# Reshaping a nanobody against an AraC effector-binding domain

The target was an AraC effector-binding domain-containing protein from unclassified Alphaproteobacteria.

Target sequence: MTLATVTDLQPQSGAGIEVTCPRPQLVPTIRQTFDRIYKPGALAPGHGHNFILYHGGTPSEITMTVGVLDRAPGGGDADVKAAHAPGGRVITATHWGDYGQMKTTYHALYAEVKARGLKLTPLSLEIYGDWSDDPAKVRTDLYLYLAVGI

Starting nanobody, numbered sequentially along the chain: QVQLQESGGGLVQAGSSLRLACAATGSISNFPVMGWYRQAPGKQRGMVAIIDIFGNTEYADSVKGRFTISRDNAKNTVYLQMNSLKPEDTATYYCHALDEWGALFSDDADEYWGQGTQVTVSS

Modelled complex:
């Protein structure tokens, strides 16, 4: 059972690449972009969590920022820029385990949005927890931004 | 398990209108993108109209101004209003849903297709 919570999200800063892709190419594009971000010199030294901010797009394409929180651009890649996850009112849930099942958590979130009569914006955010060899300990936080203010 | 159920096809005279509907049922019914594709005999399946859950739309150039896609998220249903039908609109029309909600995995987005509904426009 997915526990969904409506809350106010604080803004967060990081570095990343803004990219647009055909919607069916979402996953390979994300992977390729993270590979690029983690090349030497693309980020300044530091540590932080991977994030993806989905900006929405057209029905055929999606625009997103792929990045790392609490990091700064390193200067070695001109497309790696300062980025942020905006604050705002969200509905949120934590997904534990295999990323391939994340669609189930999203479907539960959208069902809850419908049941509560909430209004979504196109904006959504994923924040990835620390890597673990135990799949049950892999954490992803999901945030859907609500239409009540920005 | 997802099922897409099309309705509203048929045989009509040129200049007539038809309205197609596609209802999504099953465990997954809220999709980021839904739409209509068509395939005439001997041709490749091509996009006709697509719509996201926020109401943004895209159309093939050949149907702009004549076809209107709409979506009722509460009913998990997508509609295609087809006006001023021409013989070249004759095709099997397929409902499509794209389940692309995020993941950091190598798997492609899941695509779901209806079985199709025939639209035949006689001159």
């Amino acid at each position: 059972m997915t526990l969904a919570t409506v809350t106010d999200l604080q803004p967060q800063s990081g570095a990343g690449i803004e990219v647009t892709c055909p919607r069916p190419q979402l996953v390979p594009t994300i992977r390729q972009t993270f590979d690029r971000i983690y090349k030497p010199g693309a980020l300044a030294p530091g540590h932080g969590h991977n994030f993806i901010l989905y900006h929405g797009g057209t029905p055929s394409e999606i625009t997103m920022t792929v990045g790392v929180l609490d990091r700064a651009p390193g200067g070695g890649d001109a497309d790696v820029k300062a980025a942020h996850a905006p604050g705002g009112r969200v509905i949120t849930a934590t997904h534990w385990g295999d990323y391939g099942q994340m669609k189930t958590t999203y479907h539960a979130l959208y069902a809850e949005v419908k049941a509560r009569g909430l209004k979504l914006t196109p904006l959504s955010l994923e924040i990835y927890g620390d890597w673990s060899d135990d799949p049950a300990k892999v954490r992803t936080d999901l945030y859907l931004y609500l239409a009540v203010g920005i | 398990q997802v099922q897409l159920q099309e309705s509203g096809g048929g045989l009509v005279q040129a200049g007539s209108s038809l309205r197609l509907a596609c209802a999504a049922t099953g465990s997954i019914s809220n999709f980021p993108v839904m739409g209509w594709y068509r395939q005439a005999p001997g041709k490749q399946r091509g996009m006709v109209a697509i719509i996201d859950i926020f109401g943004n739309t895209e159309y093939a150039d050949s149907v702009k101004g004549r076809f209107t896609i709409s979506r009722d998220n509460a009913k998990n249903t997508v509609y295609l209003q087809m006006n001023s039908l021409k013989p070249e609109d004759t095709a099997t029309y397929y409902c499509h849903a794209l389940d692309e909600w995020g993941a950091l995995f190598s798997d492609d987005a899941d695509e779901y297709w209806g079985q199709g509904t025939q639209v035949t426009v006689s001159s």

Every structure and every verdict on binding here came from computation, and none was measured.

## 1. F54H and D99E

With F54H and D99E in place, the nanobody was predicted to bind about as before. In CDR2, His54 kept phenylalanine's contacts with the target's Leu120, Thr121 and Pro122 and added a hydrogen bond to the Thr121 backbone. In CDR3, Glu99 traded a hydrogen bond to target His107 for a salt bridge with target Lys103. The new polar contacts brought no net gain, so we kept the starting design.

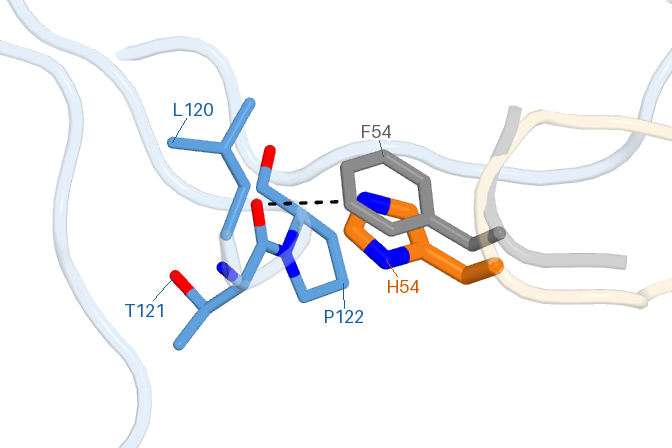
F54H beside target Leu120, Thr121 and Pro122, with the old side chain gray, the new one orange and target residues blue. In every panel, a dashed line is a polar contact in that particular model; some don't hold up in repeat predictions, and the text doesn't count them.

## 2. A103V

Judged against the current lead, the A103V variant's predicted hold was neither firmer nor looser. This CDR3 alanine had only grazed target Val27, whereas valine rested against both Leu26 and Val27. That greasy stretch of helix evidently had room for it, but the lead stood.

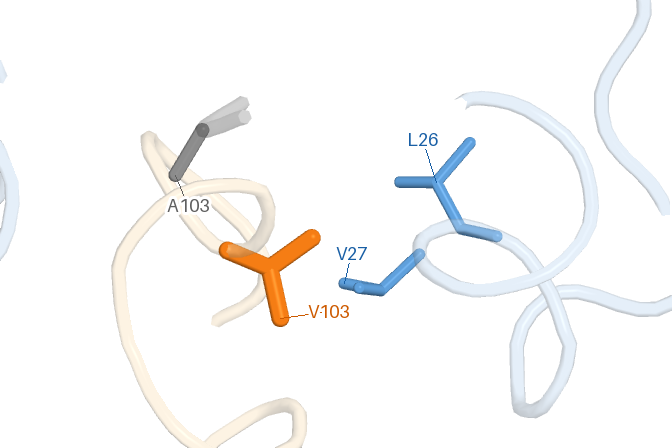
A103V near target Leu26 and Val27, with the old binder laid onto the new pose.

## 3. D52H

D52H gave a far worse binder in the prediction. Asp52 in CDR2 had lain against target Pro59, and with histidine no reliable pose emerged. Perhaps the ring was too bulky there, or the lost charge had helped shape the CDR. We left it behind.

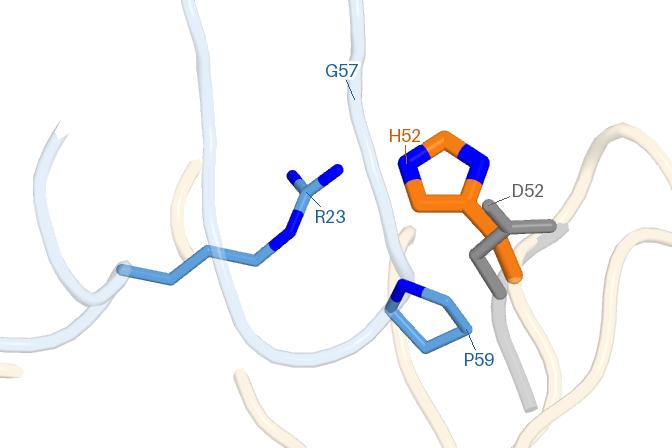
D52H with target Arg23, Gly57 and Pro59.

## 4. W101F

With W101F, the nanobody was expected to bind more avidly. Like the tryptophan before it, this CDR3 phenylalanine lay against the target's Tyr106 and Tyr110, and nearby the binder's Asp99 gained a salt bridge to target Lys103. My inference is that the smaller ring preserved the aromatic packing while letting the loop settle better against the helix. This became the current lead.

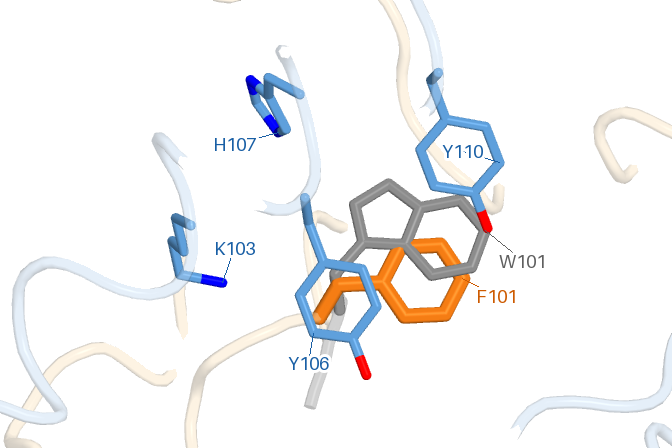
W101F among target Lys103, Tyr106, His107 and Tyr110.

## 5. V33M and L98D

The V33M and L98D variant showed poorer predicted binding. Met33 in CDR1 touched target Arg23 and Pro59, just as valine had. In CDR3, however, Leu98 had leaned on Arg23, and aspartate found no lasting partner. The binder's Glu100 also stopped packing against that arginine. An acid near an arginine need not make a salt bridge, though the methionine may have shared the blame. Neither was kept.

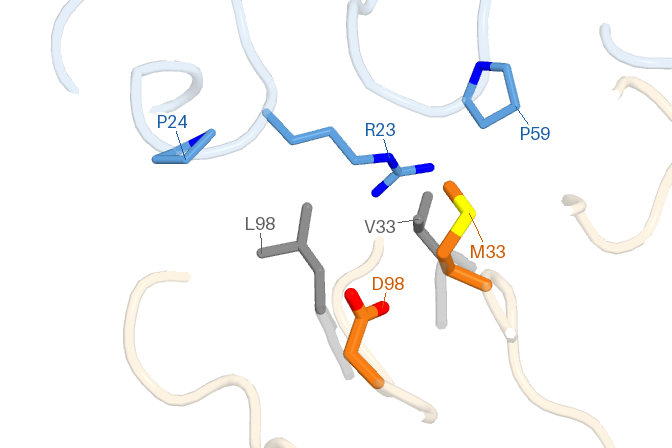
V33M and L98D near target Arg23, Pro24 and Pro59.

## 6. F54L and F105P

For F54L with F105P, the predicted change in binding was a decrease. Leu54 held on to target Leu120 and Pro122 but lost Thr121. In CDR3, Phe105 had pressed against target Arg31 and Tyr99, which proline only brushed, and the binder's Asp99 lost its salt bridge. Proline both removes an aromatic surface and constrains the backbone, making it a plausible but unproven culprit. We dropped the pair.

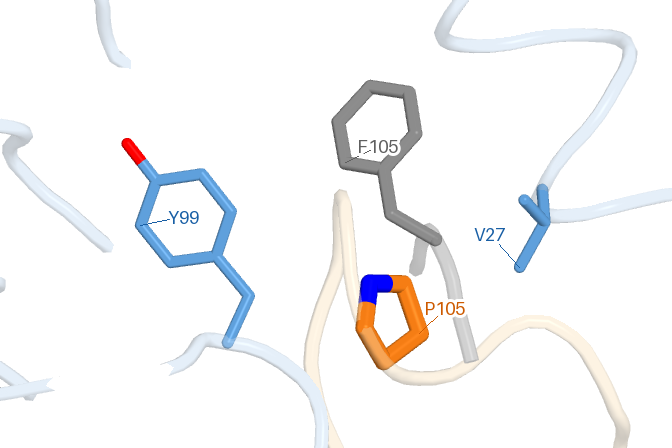
F105P near target Val27 and Tyr99, with the old binder laid onto the new pose.

## 7. F54Y and E58D

Once F54Y and E58D were introduced, the nanobody was predicted to bind far more loosely, and it could no longer be placed with confidence. Phe54 had covered the target's Leu120 to Pro122, while Glu58, also in CDR2, had hydrogen-bonded to target Thr58 and Ser60 and lain against Pro59. The shorter aspartate may have been unable to reach those partners, but this variant could not separate the two substitutions. The lead stayed.

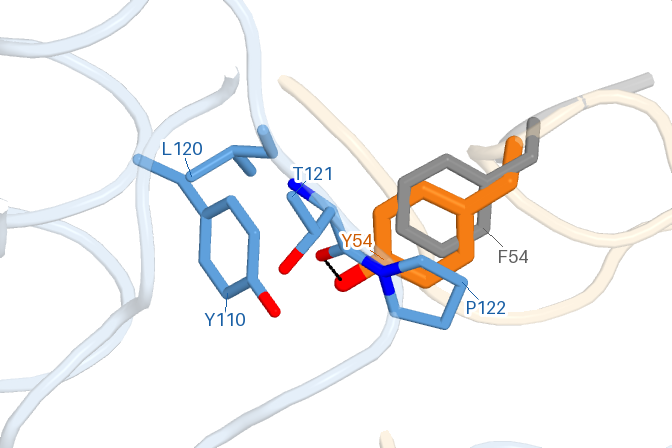
F54Y with target Tyr110, Leu120, Thr121 and Pro122.

## 8. E58K and A103L

Set against the current lead, the E58K and A103L variant had a much looser predicted hold. Again there was no trustworthy pose. Lysine reversed the charge at binder position 58 and could not accept hydrogen bonds from the target's hydroxyls, while leucine added bulk where alanine had skimmed target Val27 and Lys103. We discarded both, with suspicion falling on the repeated loss of Glu58.

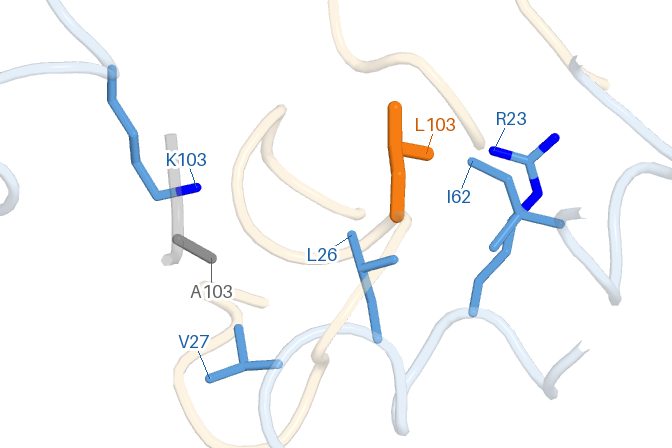
A103L near target Arg23, Leu26, Val27, Ile62 and Lys103, with the variant laid onto the earlier design's pose.

## 9. E100D and L104A

E100D with L104A made a better binder, by prediction. In CDR3, Asp100 retained the salt bridge to target Arg23 but gave up glutamate's packing on Arg23 and Leu26. Leu104 had sat against target Ile30, Ile52 and Tyr128, which alanine only grazed. Meanwhile the binder's Phe105 reached target Ile30, and its Phe101 reached target His107. Two smaller side chains may have let the loop reseat itself. Both went into the new lead.

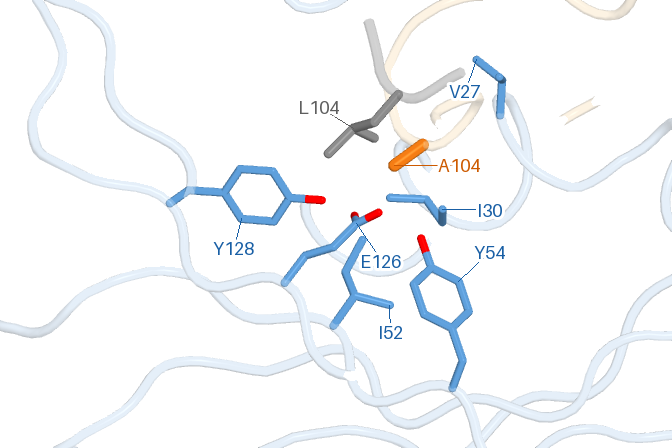
L104A among target Val27, Ile30, Ile52, Tyr54, Glu126 and Tyr128.

## 10. D108E

With D108E, the nanobody was expected to bind much as before. This CDR3 residue hydrogen-bonded to target Lys103 through the backbone either way, so side-chain length probably mattered little. The binder's Asp99 regained its salt bridge to that lysine without evident benefit, and we kept Asp108.

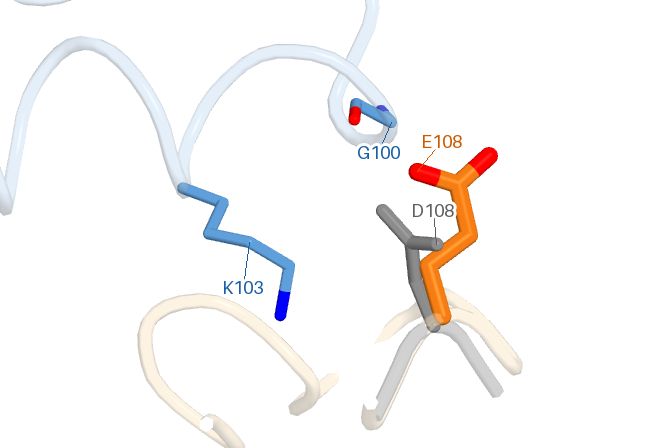
D108E beside target Gly100 and Lys103.

## 11. F54L and A104W

The F54L and A104W variant showed essentially unchanged predicted binding. Leu54 added target Leu120 to the Thr121 and Pro122 contacts. Trp104 filled the space alanine had left, meeting target Ile30, Phe34, Ile52 and Tyr128 and hydrogen-bonding to the last. But the binder's Phe105 lost Ile30, so the neighbors may have been competing for one hydrophobic patch. The lead did not change.

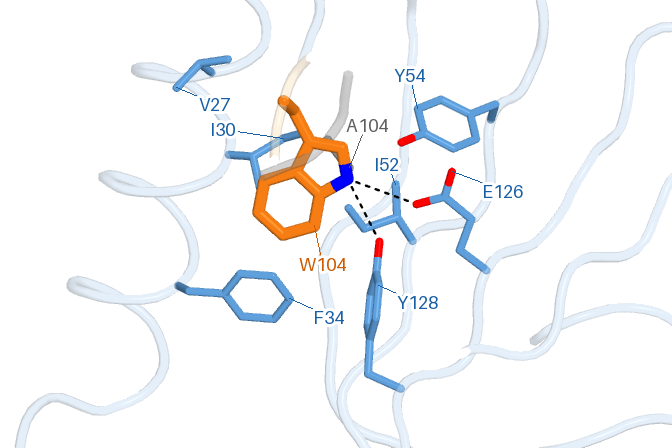
A104W among target Val27, Ile30, Phe34, Ile52, Tyr54, Glu126 and Tyr128.

## 12. F54Y and F105N

For F54Y with F105N, the predicted change in binding was negligible. Tyr54 kept target Thr121 and Pro122 and hydrogen-bonded to the Thr121 backbone. Asn105 lost target Ile30 and Phe34 but stayed against Tyr99 and Tyr128, making a hydrogen bond to Tyr128 that may have compensated. We kept neither, though the tolerance of tyrosine here pointed toward E58D as the trouble in variant 7.

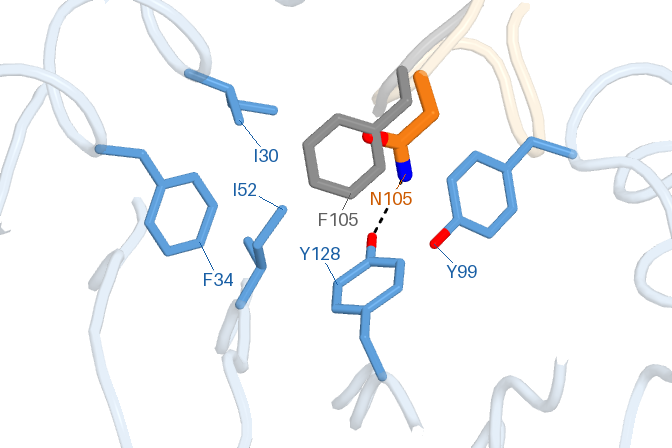
F105N among target Ile30, Phe34, Ile52, Tyr99 and Tyr128.

## 13. V33S and A109Q

After V33S and A109Q, the nanobody was predicted to bind about as tightly as before. Serine largely surrendered valine's packing on target Arg23 and Pro59. In CDR3, Ala109 had scarcely met target Lys103, whereas glutamine reached Val27 and the Arg23 backbone. Gains and losses may have canceled, and the lead remained.

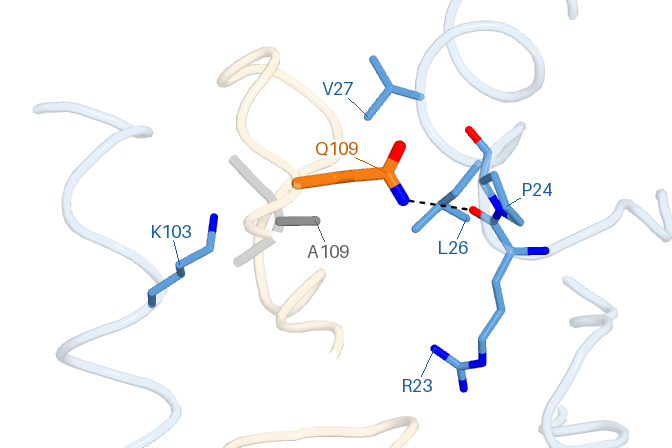
A109Q near target Arg23, Pro24, Leu26, Val27 and Lys103.

## 14. D100E

Compared with the current lead, the D100E variant's predicted hold was far looser. Yet glutamate kept the salt bridge to target Arg23 and even added packing, so the contacts did not explain the loss. This single reversal did show that, with Ala104 present, the shorter acid was strongly preferred, possibly because it positioned the loop better. Asp100 stayed.

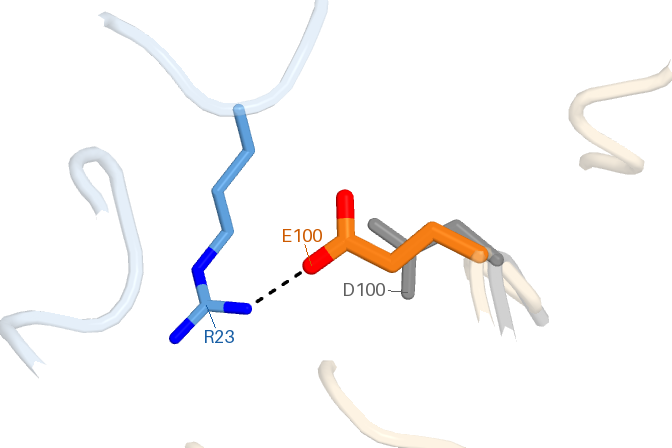
D100E beside target Arg23.

## 15. D100N and G102L

D100N with G102L yielded a much worse predicted binder. Neutral Asn100 lost the salt bridge and hardly touched target Arg23. In CDR3, Gly102 had lain lightly along target Tyr99, Met102, Lys103 and Tyr106, while leucine met Leu26 and Tyr54 instead. The binder's Asp99 also lost contacts with target Lys103. Either the missing charge or the loss of glycine's flexibility could have been responsible, and we carried neither forward.

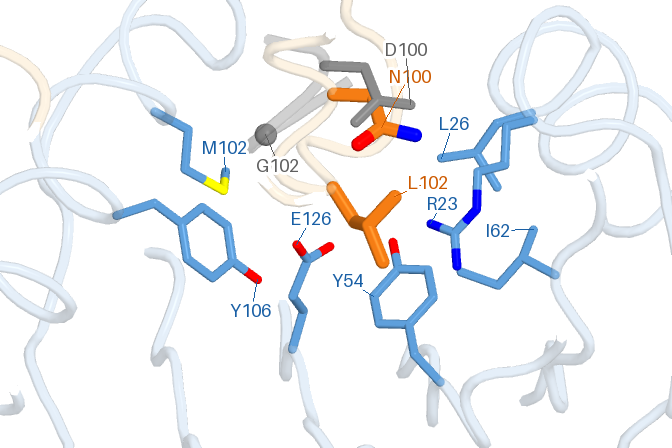
G102L and D100N among target Arg23, Leu26, Tyr54, Ile62, Met102, Tyr106 and Glu126.

## 16. I53L and A103V

With I53L and A103V, the nanobody was expected to bind more avidly. Leu53 in CDR2 rested on target Tyr110, as isoleucine had, and Val103 turned glancing contacts with target Leu26 and Val27 into real packing. The binder's Ser106 gained target Tyr99, while its Asp110 lost a salt bridge to target Lys103. Valine alone had been neutral in variant 2, so the gain could have come from leucine, the combination or the altered CDR3. This became the current lead.

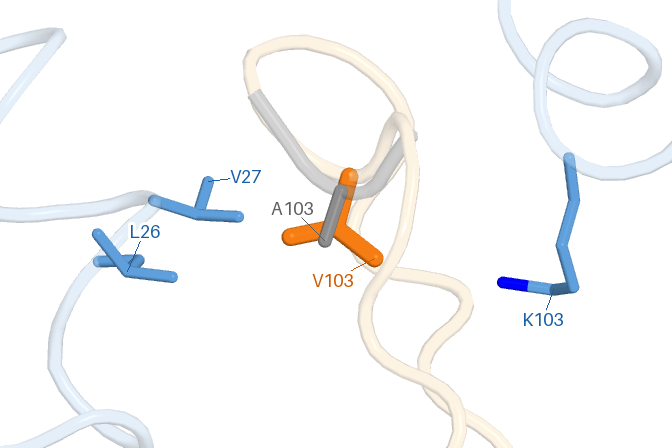
A103V beside target Leu26, Val27 and Lys103.

## 17. S29R

The S29R variant showed poorer predicted binding. Ser29 in CDR1 had just brushed target His107 and Ala111, and arginine packed against His107 and hydrogen-bonded to it. However, the binder's Ile28 lost that histidine, its Leu53 lost target Tyr110, and its Asn56 lost a hydrogen bond to target Gly57. The long side chain seemed to displace more than it contributed, so we kept serine.

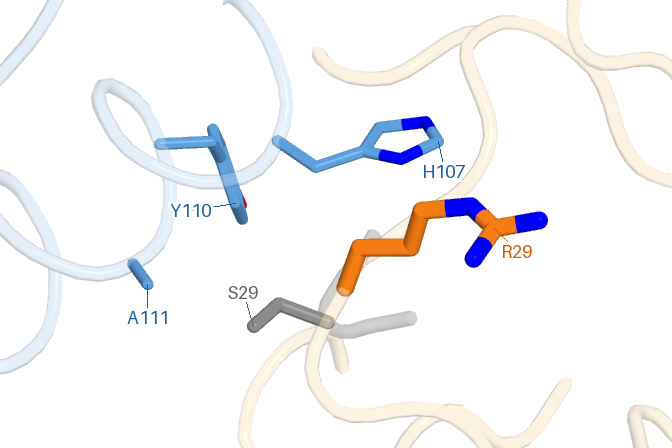
S29R near target His107, Tyr110 and Ala111.

## 18. G102N and V103T

For G102N with V103T, the predicted change in binding was a decrease. Where glycine had made only light contacts, Asn102 hydrogen-bonded to target Arg23 and lay against Tyr54. Thr103 left valine's partners, target Leu26 and Val27, for Tyr106 and a hydrogen bond to Glu126. The binder's Phe105 and Ser106 lost target Phe34 and Tyr99, respectively. The loop appeared to have rearranged, exchanging hydrophobic packing for hydrogen bonds, and we kept neither substitution.

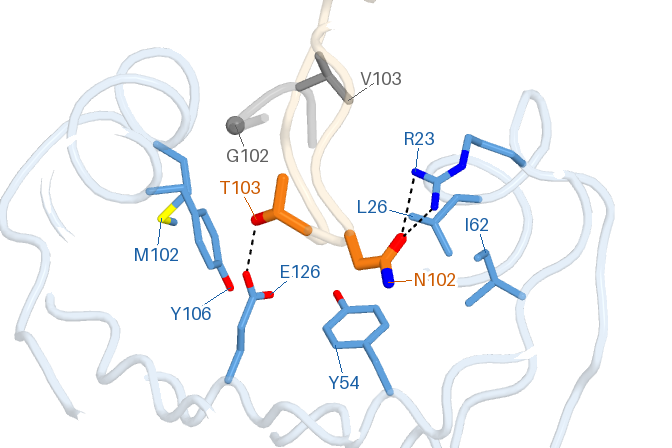
V103T and G102N among target Arg23, Leu26, Tyr54, Ile62, Met102, Tyr106 and Glu126, with the old binder laid onto the new pose.

## What the predictions favored

The best design was variant 16, carrying I53L, E100D, W101F, A103V and L104A. It had a confidently modelled interface and was predicted to bind far better than the starting nanobody.

Final sequence: QVQLQESGGGLVQAGSSLRLACAATGSISNFPVMGWYRQAPGKQRGMVAIIDLFGNTEYADSVKGRFTISRDNAKNTVYLQMNSLKPEDTATYYCHALDDFGVAFSDDADEYWGQGTQVTVSS

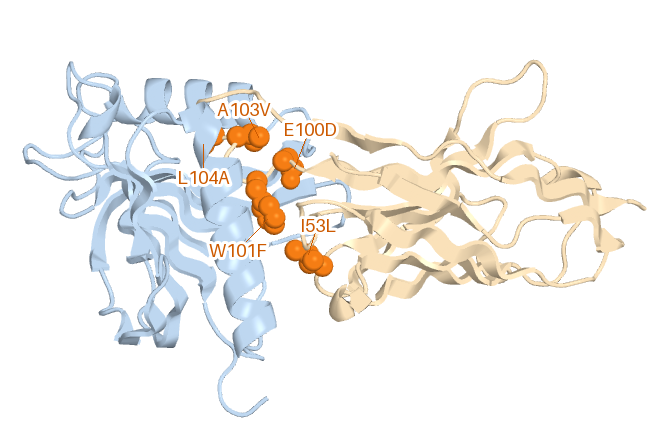
The whole final complex, with the target pale blue, the binder pale orange and side chains that differ from the start as orange spheres.

In CDR3, the predictions favored a short acid at position 100 facing target Arg23, and phenylalanine over tryptophan at 101, against target Tyr106, His107 and Tyr110. The best design followed these with glycine at 102, a small hydrophobe at 103 on target Leu26 and Val27, and alanine at 104, beside a Phe105 covering target Ile30, Phe34, Tyr99 and Tyr128. Binder aspartates 99, 108 and 110 flanked target Lys103.

In CDR2, they favored keeping Asp52 against target Pro59 and Glu58 within reach of target Thr58 and Ser60, with an aliphatic residue at 53 on target Tyr110. Binder position 54 was more forgiving, accepting several rings or leucine in paired substitutions.

The substitutions to avoid on this evidence were histidine at binder position 52, glutamate at 100 and arginine at 29. Replacing Glu58 or Gly102, neutralizing Asp100, or introducing Asp98, Thr103 or Pro105 also looked unfavorable, though each was tested only in a pair. Extra hydrogen bonds repeatedly failed to improve predicted binding, and this target seemed to prefer compact side chains that let the loops sit well.